Mutating a nanobody against a Bacillota SCP domain

The target, from an SCP domain-containing protein of Bacillota: MAELVNAERLAAGLQPLRLDPGLSRVARLKSRDFVTGGYFGHESPTYGSPFEMMKQFGFTYRMAGENIALGHRTPEQVHEAWMNSPGHRSNILNPDFDTIGVGYYEYGWTQMFIQSR

The starting binder, a nanobody: QVQLQESGGGLVQAGGSLRLSCAASGNLSSNYTMGWYRQAPGKEREFVASISLSGRTLYADSVKGRFTISRDNAKNTVYLQMNSLKPEDTAVYYCAVMLPTRGGDAIERVYWGQGTQVTVSS

Backbone model:
Amino acid sequence: MAELVNAERLAAGLQPLRLDPGLSRVARLKSRDFVTGGYFGHESPTYGSPFEMMKQFGFTYRMAGENIALGHRTPEQVHEAWMNSPGHRSNILNPDFDTIGVGYYEYGWTQMFIQSR
Amino acid sequence: QVQLQESGGGLVQAGGSLRLSCAASGNLSSNYTMGWYRQAPGKEREFVASISLSGRTLYADSVKGRFTISRDNAKNTVYLQMNSLKPEDTAVYYCAVMLPTRGGDAIERVYWGQGTQVTVSS
Repeated sequence: MAELVNAERLAAGLQPLRLDPGLSRVARLKSRDFVTGGYFGHESPTYGSPFEMMKQFGFTYRMAGENIALGHRTPEQVHEAWMNSPGHRSNILNPDFDTIGVGYYEYGWTQMFIQSR
Repeated sequence: QVQLQESGGGLVQAGGSLRLSCAASGNLSSNYTMGWYRQAPGKEREFVASISLSGRTLYADSVKGRFTISRDNAKNTVYLQMNSLKPEDTAVYYCAVMLPTRGGDAIERVYWGQGTQVTVSS
């Protein structure tokens, strides 16, 4: 999933995002949260907003963003769907982000983006 | 453009209290979160506390039970009451405004103030 994002960014003349293992653990936890919790949305009954979640897990940023999806079976399918959605594509192609975390849990897909610097 | 003015820092003995305040002005959206970060010498800036427009609070584990965040929405002002202060609380404290986006794609941008020094002596 991170490779697909960085291929898209390079084709658009952008710098690749650094894949952060810690942010990826938070992203997977988000995917698990909405799959097991029976909801789909940025606001979690347990963790609050994605930004509250990132703060609680120790991330400091100038800017942050989140893409989520549910039901796609492959990384290629979810990537294509996000790229065909103007809001999700805007996060993937945002020149200000420098870091990505990626998470998967039972057809739940999460990308978390930050500008750390 | 967002402008932040912190006040209330200073020197205090361990076990003491301080109250920080921060007024925000400029191009604020209608829905924003205010908060506090801190940076000790040689360490990275870390989250301390935040409070949403509706009053929902979040605290770092290291300050839970000792610090209380509050806000006055009419004045665009956030307060941090710091009790039972410890030498490890010594840091520059930065006020922050967090401007979330609306719609299905979540984005948040953080603006920091210039900071106020808090020093806790043993």

The site centres on target strand residues R62 to N67, with T60 and Y61 just before them. Helices contribute F51, E52, K55, H88 and N91, and a loop adds H42 and E43. The nanobody's CDR3 loop runs along the strand, pairing backbone to backbone, while its CDR2 loop faces the acidic E43 and E52 and its framework rests against the region around T60.

None of these binders has been made or assayed, so all structures and binding effects are predictions. Residues are numbered sequentially along each chain, not by an antibody scheme. Each step mutates the running best, initially the starting nanobody.

Step 1. What do M98W and R109W, both in CDR3, do together?

Prediction: The modelled interface deteriorates sharply, and the pair is dropped. Binder M98 lies against target K55, and binder R109 against target M63. Rigid tryptophans may not fit where these flexible side chains do, but the variant cannot be placed reliably, and neither mutation can be blamed alone.

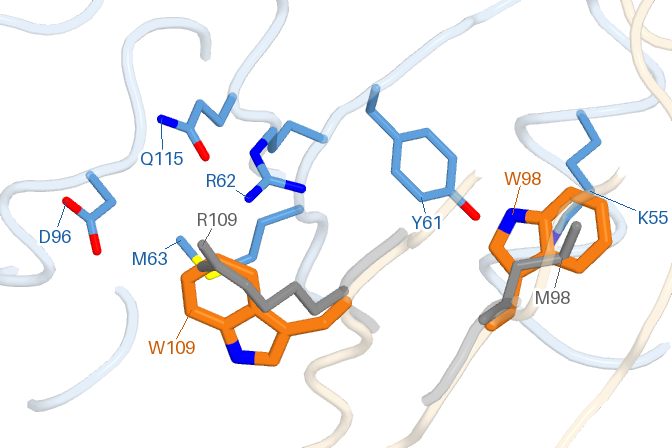
M98W and R109W near target K55, R62 and M63, with old side chains gray, new ones orange and target residues blue. Throughout, dashed lines are the polar contacts of just the one model drawn; the description keeps to bonds found in a majority of the models.

Step 2. How does D105N in CDR3 fare?

Prediction: It is tolerated, with no clear gain, so D105 stays. The aspartate touches target G87 and H88 and hydrogen-bonds to H88. Asparagine keeps that bond and adds one to target H42 while leaving G87, which suggests the negative charge is dispensable.

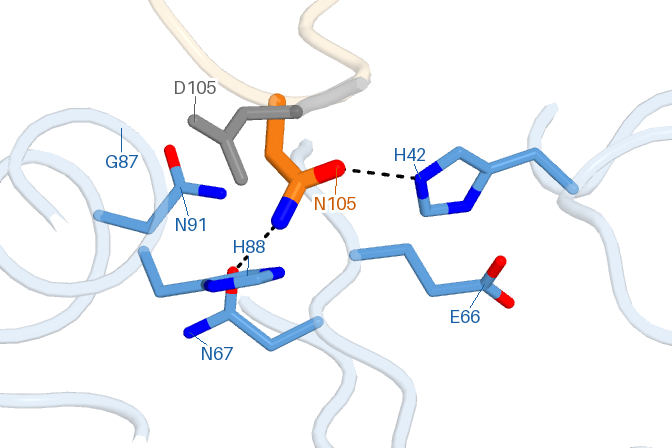
D105N with target H42, G87 and H88.

Step 3. What about L58F in CDR2?

Prediction: It comes out behind, and leucine is retained. L58 nestles against target E52, K55 and Q56, whereas phenylalanine meets only E52. A flat ring probably follows this helix surface less well than a branched side chain.

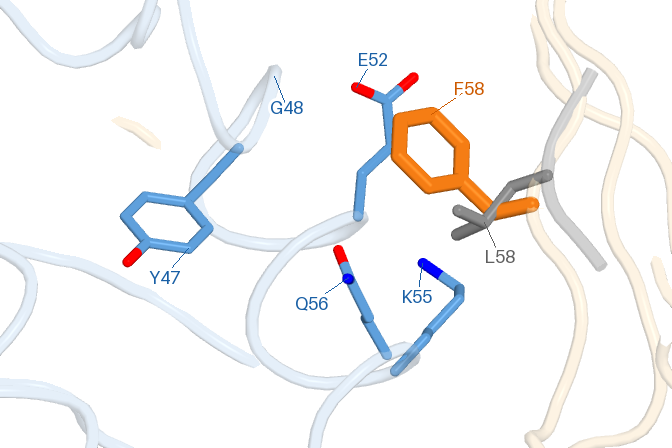
L58F beside target E52, K55 and Q56.

Step 4. What happens with E108M in CDR3?

Prediction: A large predicted loss rules it out. Binder E108 lies against target F51, forms a salt bridge with K55, hydrogen-bonds to Y61 and pairs its backbone with A64. The variant has no dependable pose, but methionine's inability to replace the carboxylate's polar bonds is a likely cause.

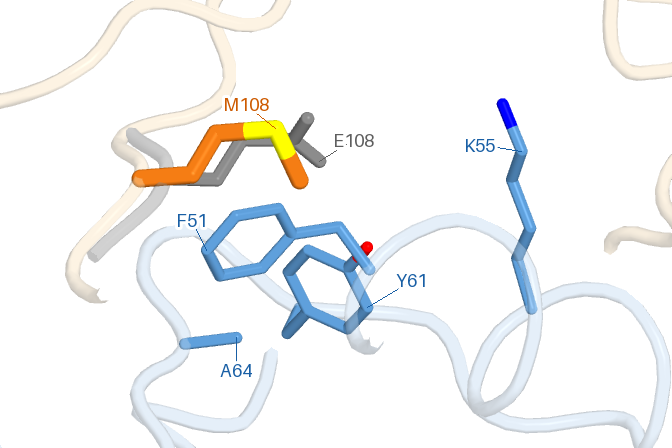
E108M among target F51, K55, Y61 and A64.

Step 5. How does the CDR3 pair A106S and E108D compare?

Prediction: It falls far behind and is discarded. Binder A106 sits against target H42 and F51 and pairs its backbone with E66. Serine adds polarity there, while aspartate at 108 keeps the charge but may be too short for target K55 and Y61. With the binding geometry uncertain, either could be responsible.

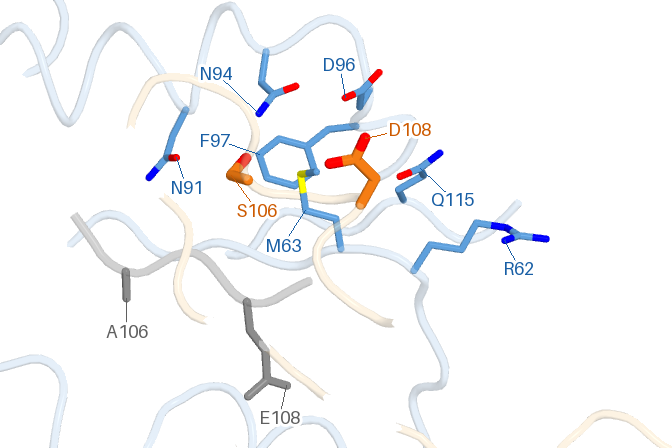
A106S and E108D, laid onto the earlier design's pose, with target R62, M63, N91 and F97.

Step 6. What does L99A do in CDR3?

Prediction: The modelled interface is about as good as before, and L99 remains. Neither leucine nor alanine makes lasting contact with the target, so trimming this side chain appears to cost little.

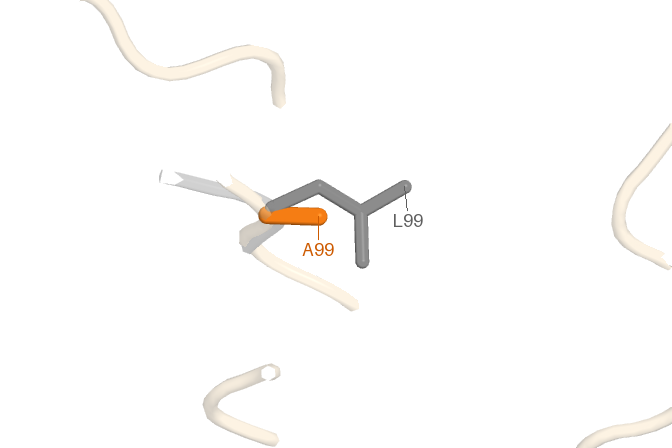
L99A, with no target residue close enough to draw.

Step 7. What follows from R102Y and D105G in CDR3?

Prediction: The modelled interface improves, and this becomes the running best. Binder R102 has no stable partner, but tyrosine settles against target H42 and F51, whose rings suit an aromatic neighbour. Glycine gives up the D105 hydrogen bond to target H88 and only grazes its surroundings.

Nearby, binder P100 now meets target F51, and the backbones of binder G104 and A106 bond to target H88 and N91, respectively. Glycine's flexibility may help the loop settle, though the two mutations' contributions cannot be separated.

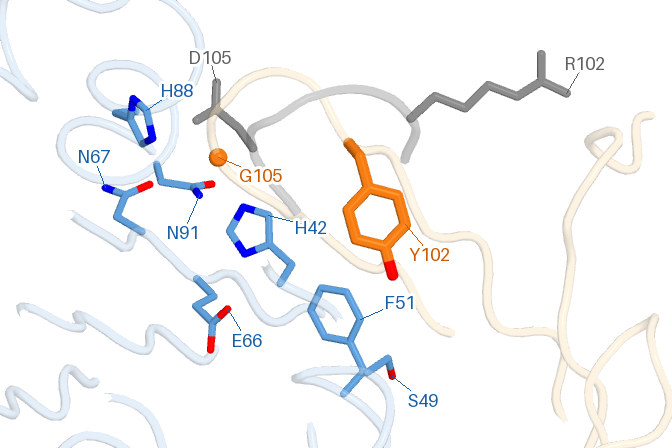
R102Y and D105G with target H42, F51, H88 and N91.

Step 8. What is the effect of Y32N in CDR1 with S52T in CDR2?

Prediction: The pair comes out ahead, and both are carried forward. Binder position 32 has no persistent target contact before or after. Threonine at 52 just brushes target E52, where serine has no steady partner, and binder M98 loses touch with target K55. These contacts do not explain the gain.

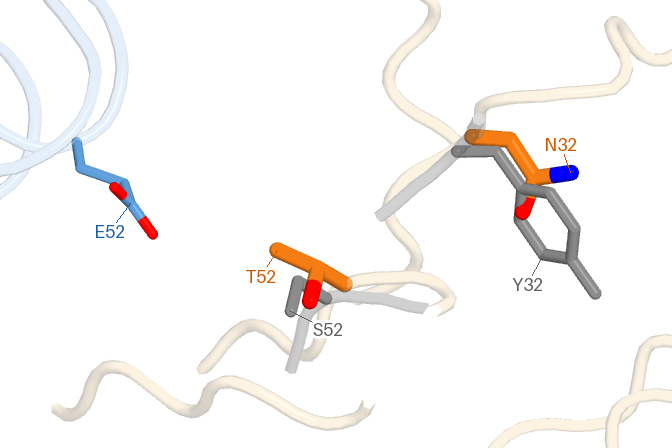
Y32N and S52T, with target E52.

Step 9. How does the interface respond to E108V?

Prediction: Predicted affinity is much lower, so glutamate stays. Valine preserves the contact with target F51 and the backbone bond to A64, but loses the K55 salt bridge and Y61 hydrogen bond. Binder W112 also leaves target T60, while binder L58 picks up target Q56. Packing and backbone pairing seem insufficient at 108 without the carboxylate.

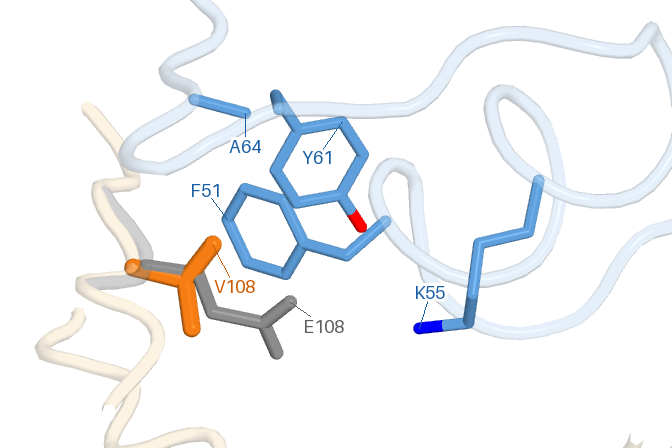
E108V with target F51, K55, Y61 and A64.

Step 10. Where do Y102R and G104D take the design?

Prediction: Together they are predicted to be damaging, and neither is kept. Arginine hydrogen-bonds to target N91 but gives up the tyrosine's packing against H42 and F51. The G104 backbone bonds to target H42 and H88, whereas aspartate merely skims H42.

Binder P100 and A106 also lose the contacts gained in step 7. That loop arrangement may depend on the ring, on glycine at 104, or on both.

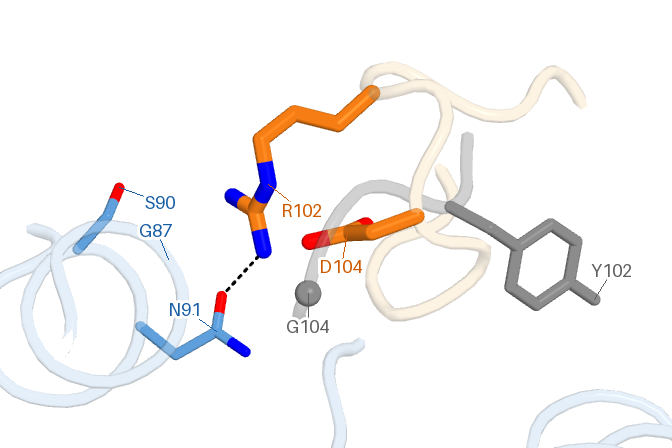
Y102R and G104D near target G87, S90 and N91, with the old binder laid onto the new pose.

Step 11. What comes of V110A in CDR3?

Prediction: The modelled interface deteriorates, so valine remains. Alanine keeps the backbone bond and packing with target R62 but no longer reaches Y61. Valine's extra methyl groups probably provide useful cover for that ring.

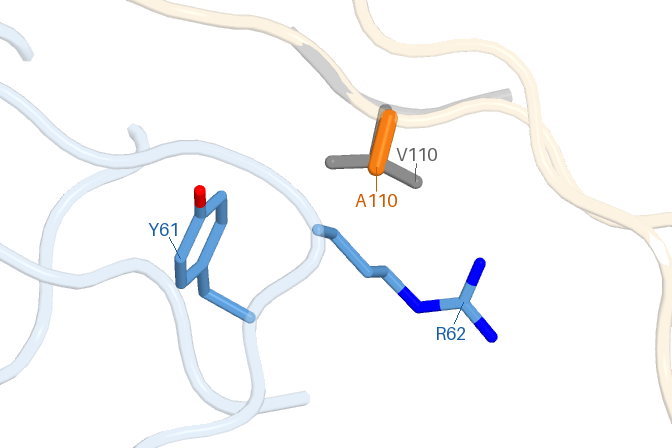
V110A beside target Y61 and R62.

Step 12. How does T52R in CDR2 fare?

Prediction: Predicted affinity is higher, making this the running best. Where threonine hardly reaches target E52, arginine forms salt bridges with both E43 and E52. Its length and positive charge appear well matched to this acidic patch. Binder R56 gives up its bridge to target E52 but keeps E43, and binder M98 returns to target K55.

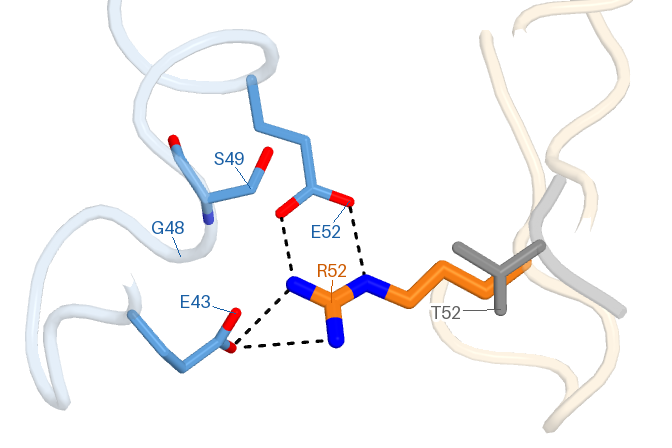
T52R with target E43, G48, S49 and E52.

Step 13. What does G103Y do in CDR3?

Prediction: It comes out level, and glycine stays. Tyrosine turns a glancing contact with target G87 into real packing. There seems to be room for a ring here, but little reward for it.

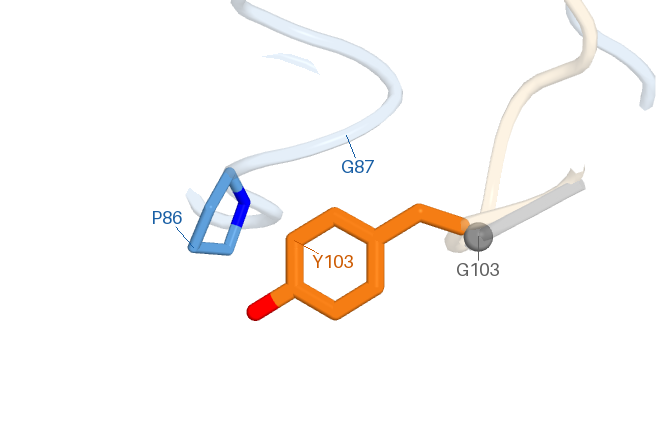
G103Y near target P86 and G87.

Step 14. What happens when P100Q is combined with E108F?

Prediction: The result is a steep predicted loss, and the running best stands. Both original CDR3 residues lie against target F51, and the variant finds no trustworthy placement. Phenylalanine cannot supply glutamate's bonds to target K55 and Y61, and losing proline may loosen the loop, but this step does not separate those effects.

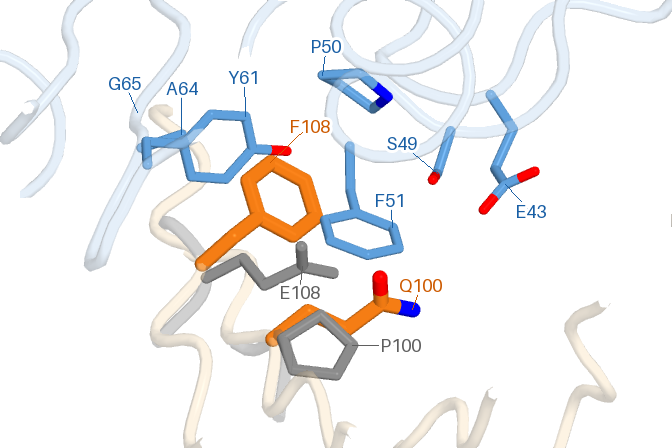
P100Q and E108F with target P50, F51, Y61 and A64.

Step 15. And R56G in CDR2 together with E108M?

Prediction: This pair comes out far behind and is set aside. Glycine removes the salt bridge to target E43. Methionine touches target F51 and Y61 and holds the A64 backbone bond, but lacks glutamate's polar side-chain bonds. Binder W112 pulls away from target Y61 and R62, and new contacts from binder Y37 and L58 do not compensate. E108M is very damaging alone in the step 4 prediction, so the cost of R56G remains unclear.

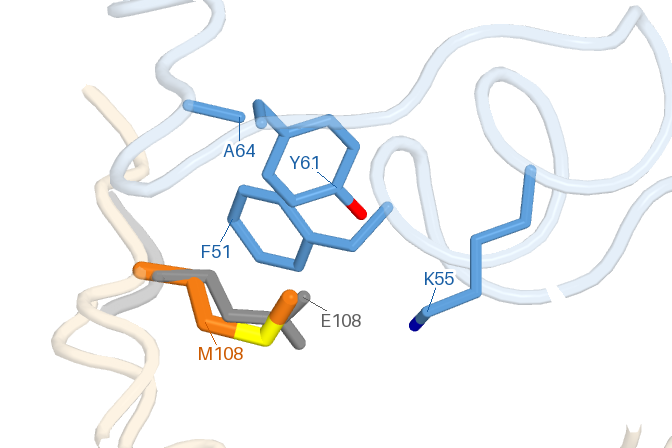
E108M beside target F51, K55, Y61 and A64.

Step 16. How do M98Q and I107Q in CDR3 compare with the running best?

Prediction: Modelled affinity is lower, and neither is adopted. Glutamine at 98 still touches target K55. Binder I107 rests on target M63 and F97, while its replacement keeps M63, leaves F97 and hydrogen-bonds to S90 and N91. Binder P100 also slips off target F51. The new polar bonds may not repay the lost hydrophobic packing, although M98Q could contribute too.

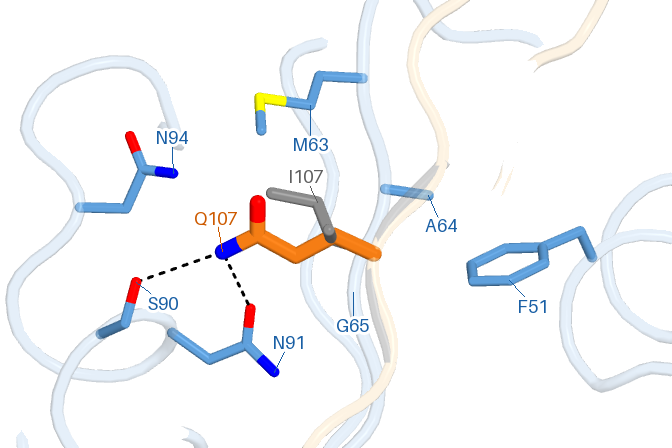
I107Q with target M63, S90 and N91.

Step 17. What is the effect of V110I?

Prediction: It is tolerated without a clear advantage, so V110 stays. Both residues lie against target Y61 and pair their backbone with R62. Taken with V110A, this suggests valine is already large enough.

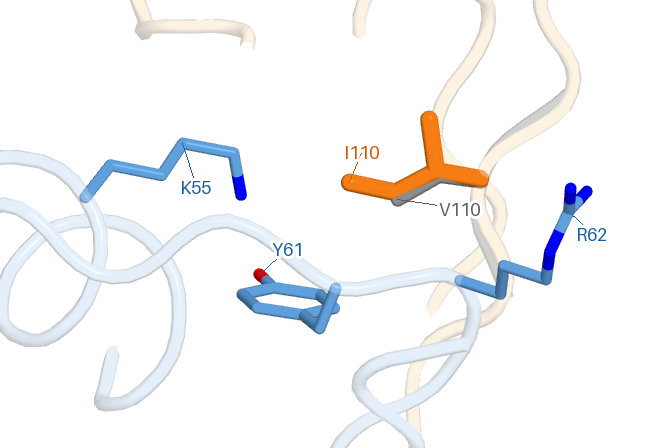
V110I near target K55, Y61 and R62.

The overall best is the design from step 12, which differs from the start by Y32N, S52R, R102Y and D105G. It comes out far ahead of the starting nanobody in the prediction, with a confidently modelled interface.

Its sequence: QVQLQESGGGLVQAGGSLRLSCAASGNLSSNNTMGWYRQAPGKEREFVASIRLSGRTLYADSVKGRFTISRDNAKNTVYLQMNSLKPEDTAVYYCAVMLPTYGGGAIERVYWGQGTQVTVSS

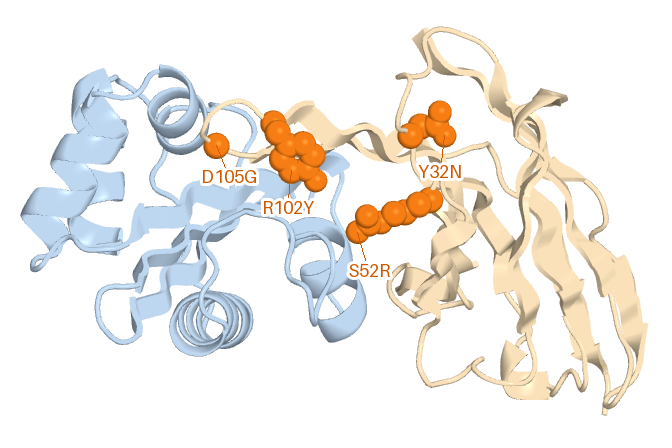
The whole final complex, with the target pale blue, the binder pale orange and side chains that differ from the start as orange spheres.

What does this target want from a binder? The predictions favor a CDR3 whose backbone pairs with the target strand through positions 106, 108 and 110. At its centre they favor glutamate at 108, reaching target K55 and Y61. Every variant that replaces it falls far behind, including the single mutations to methionine and valine.

Around that anchor, they favor valine or isoleucine at 110 against target Y61, leucine at 58 on the helix, and arginine at 52 facing target E43 and E52. Paired mutations also support, less directly, tyrosine at 102 against target H42 and F51, glycines at 104 and 105, and isoleucine at 107 against target M63 and F97.

They weigh against shrinking 110 to alanine, putting phenylalanine at 58, or placing tryptophans at both 98 and 109. An added contact is not enough in itself, as tyrosine at 103 packs against the target without any clear predicted gain.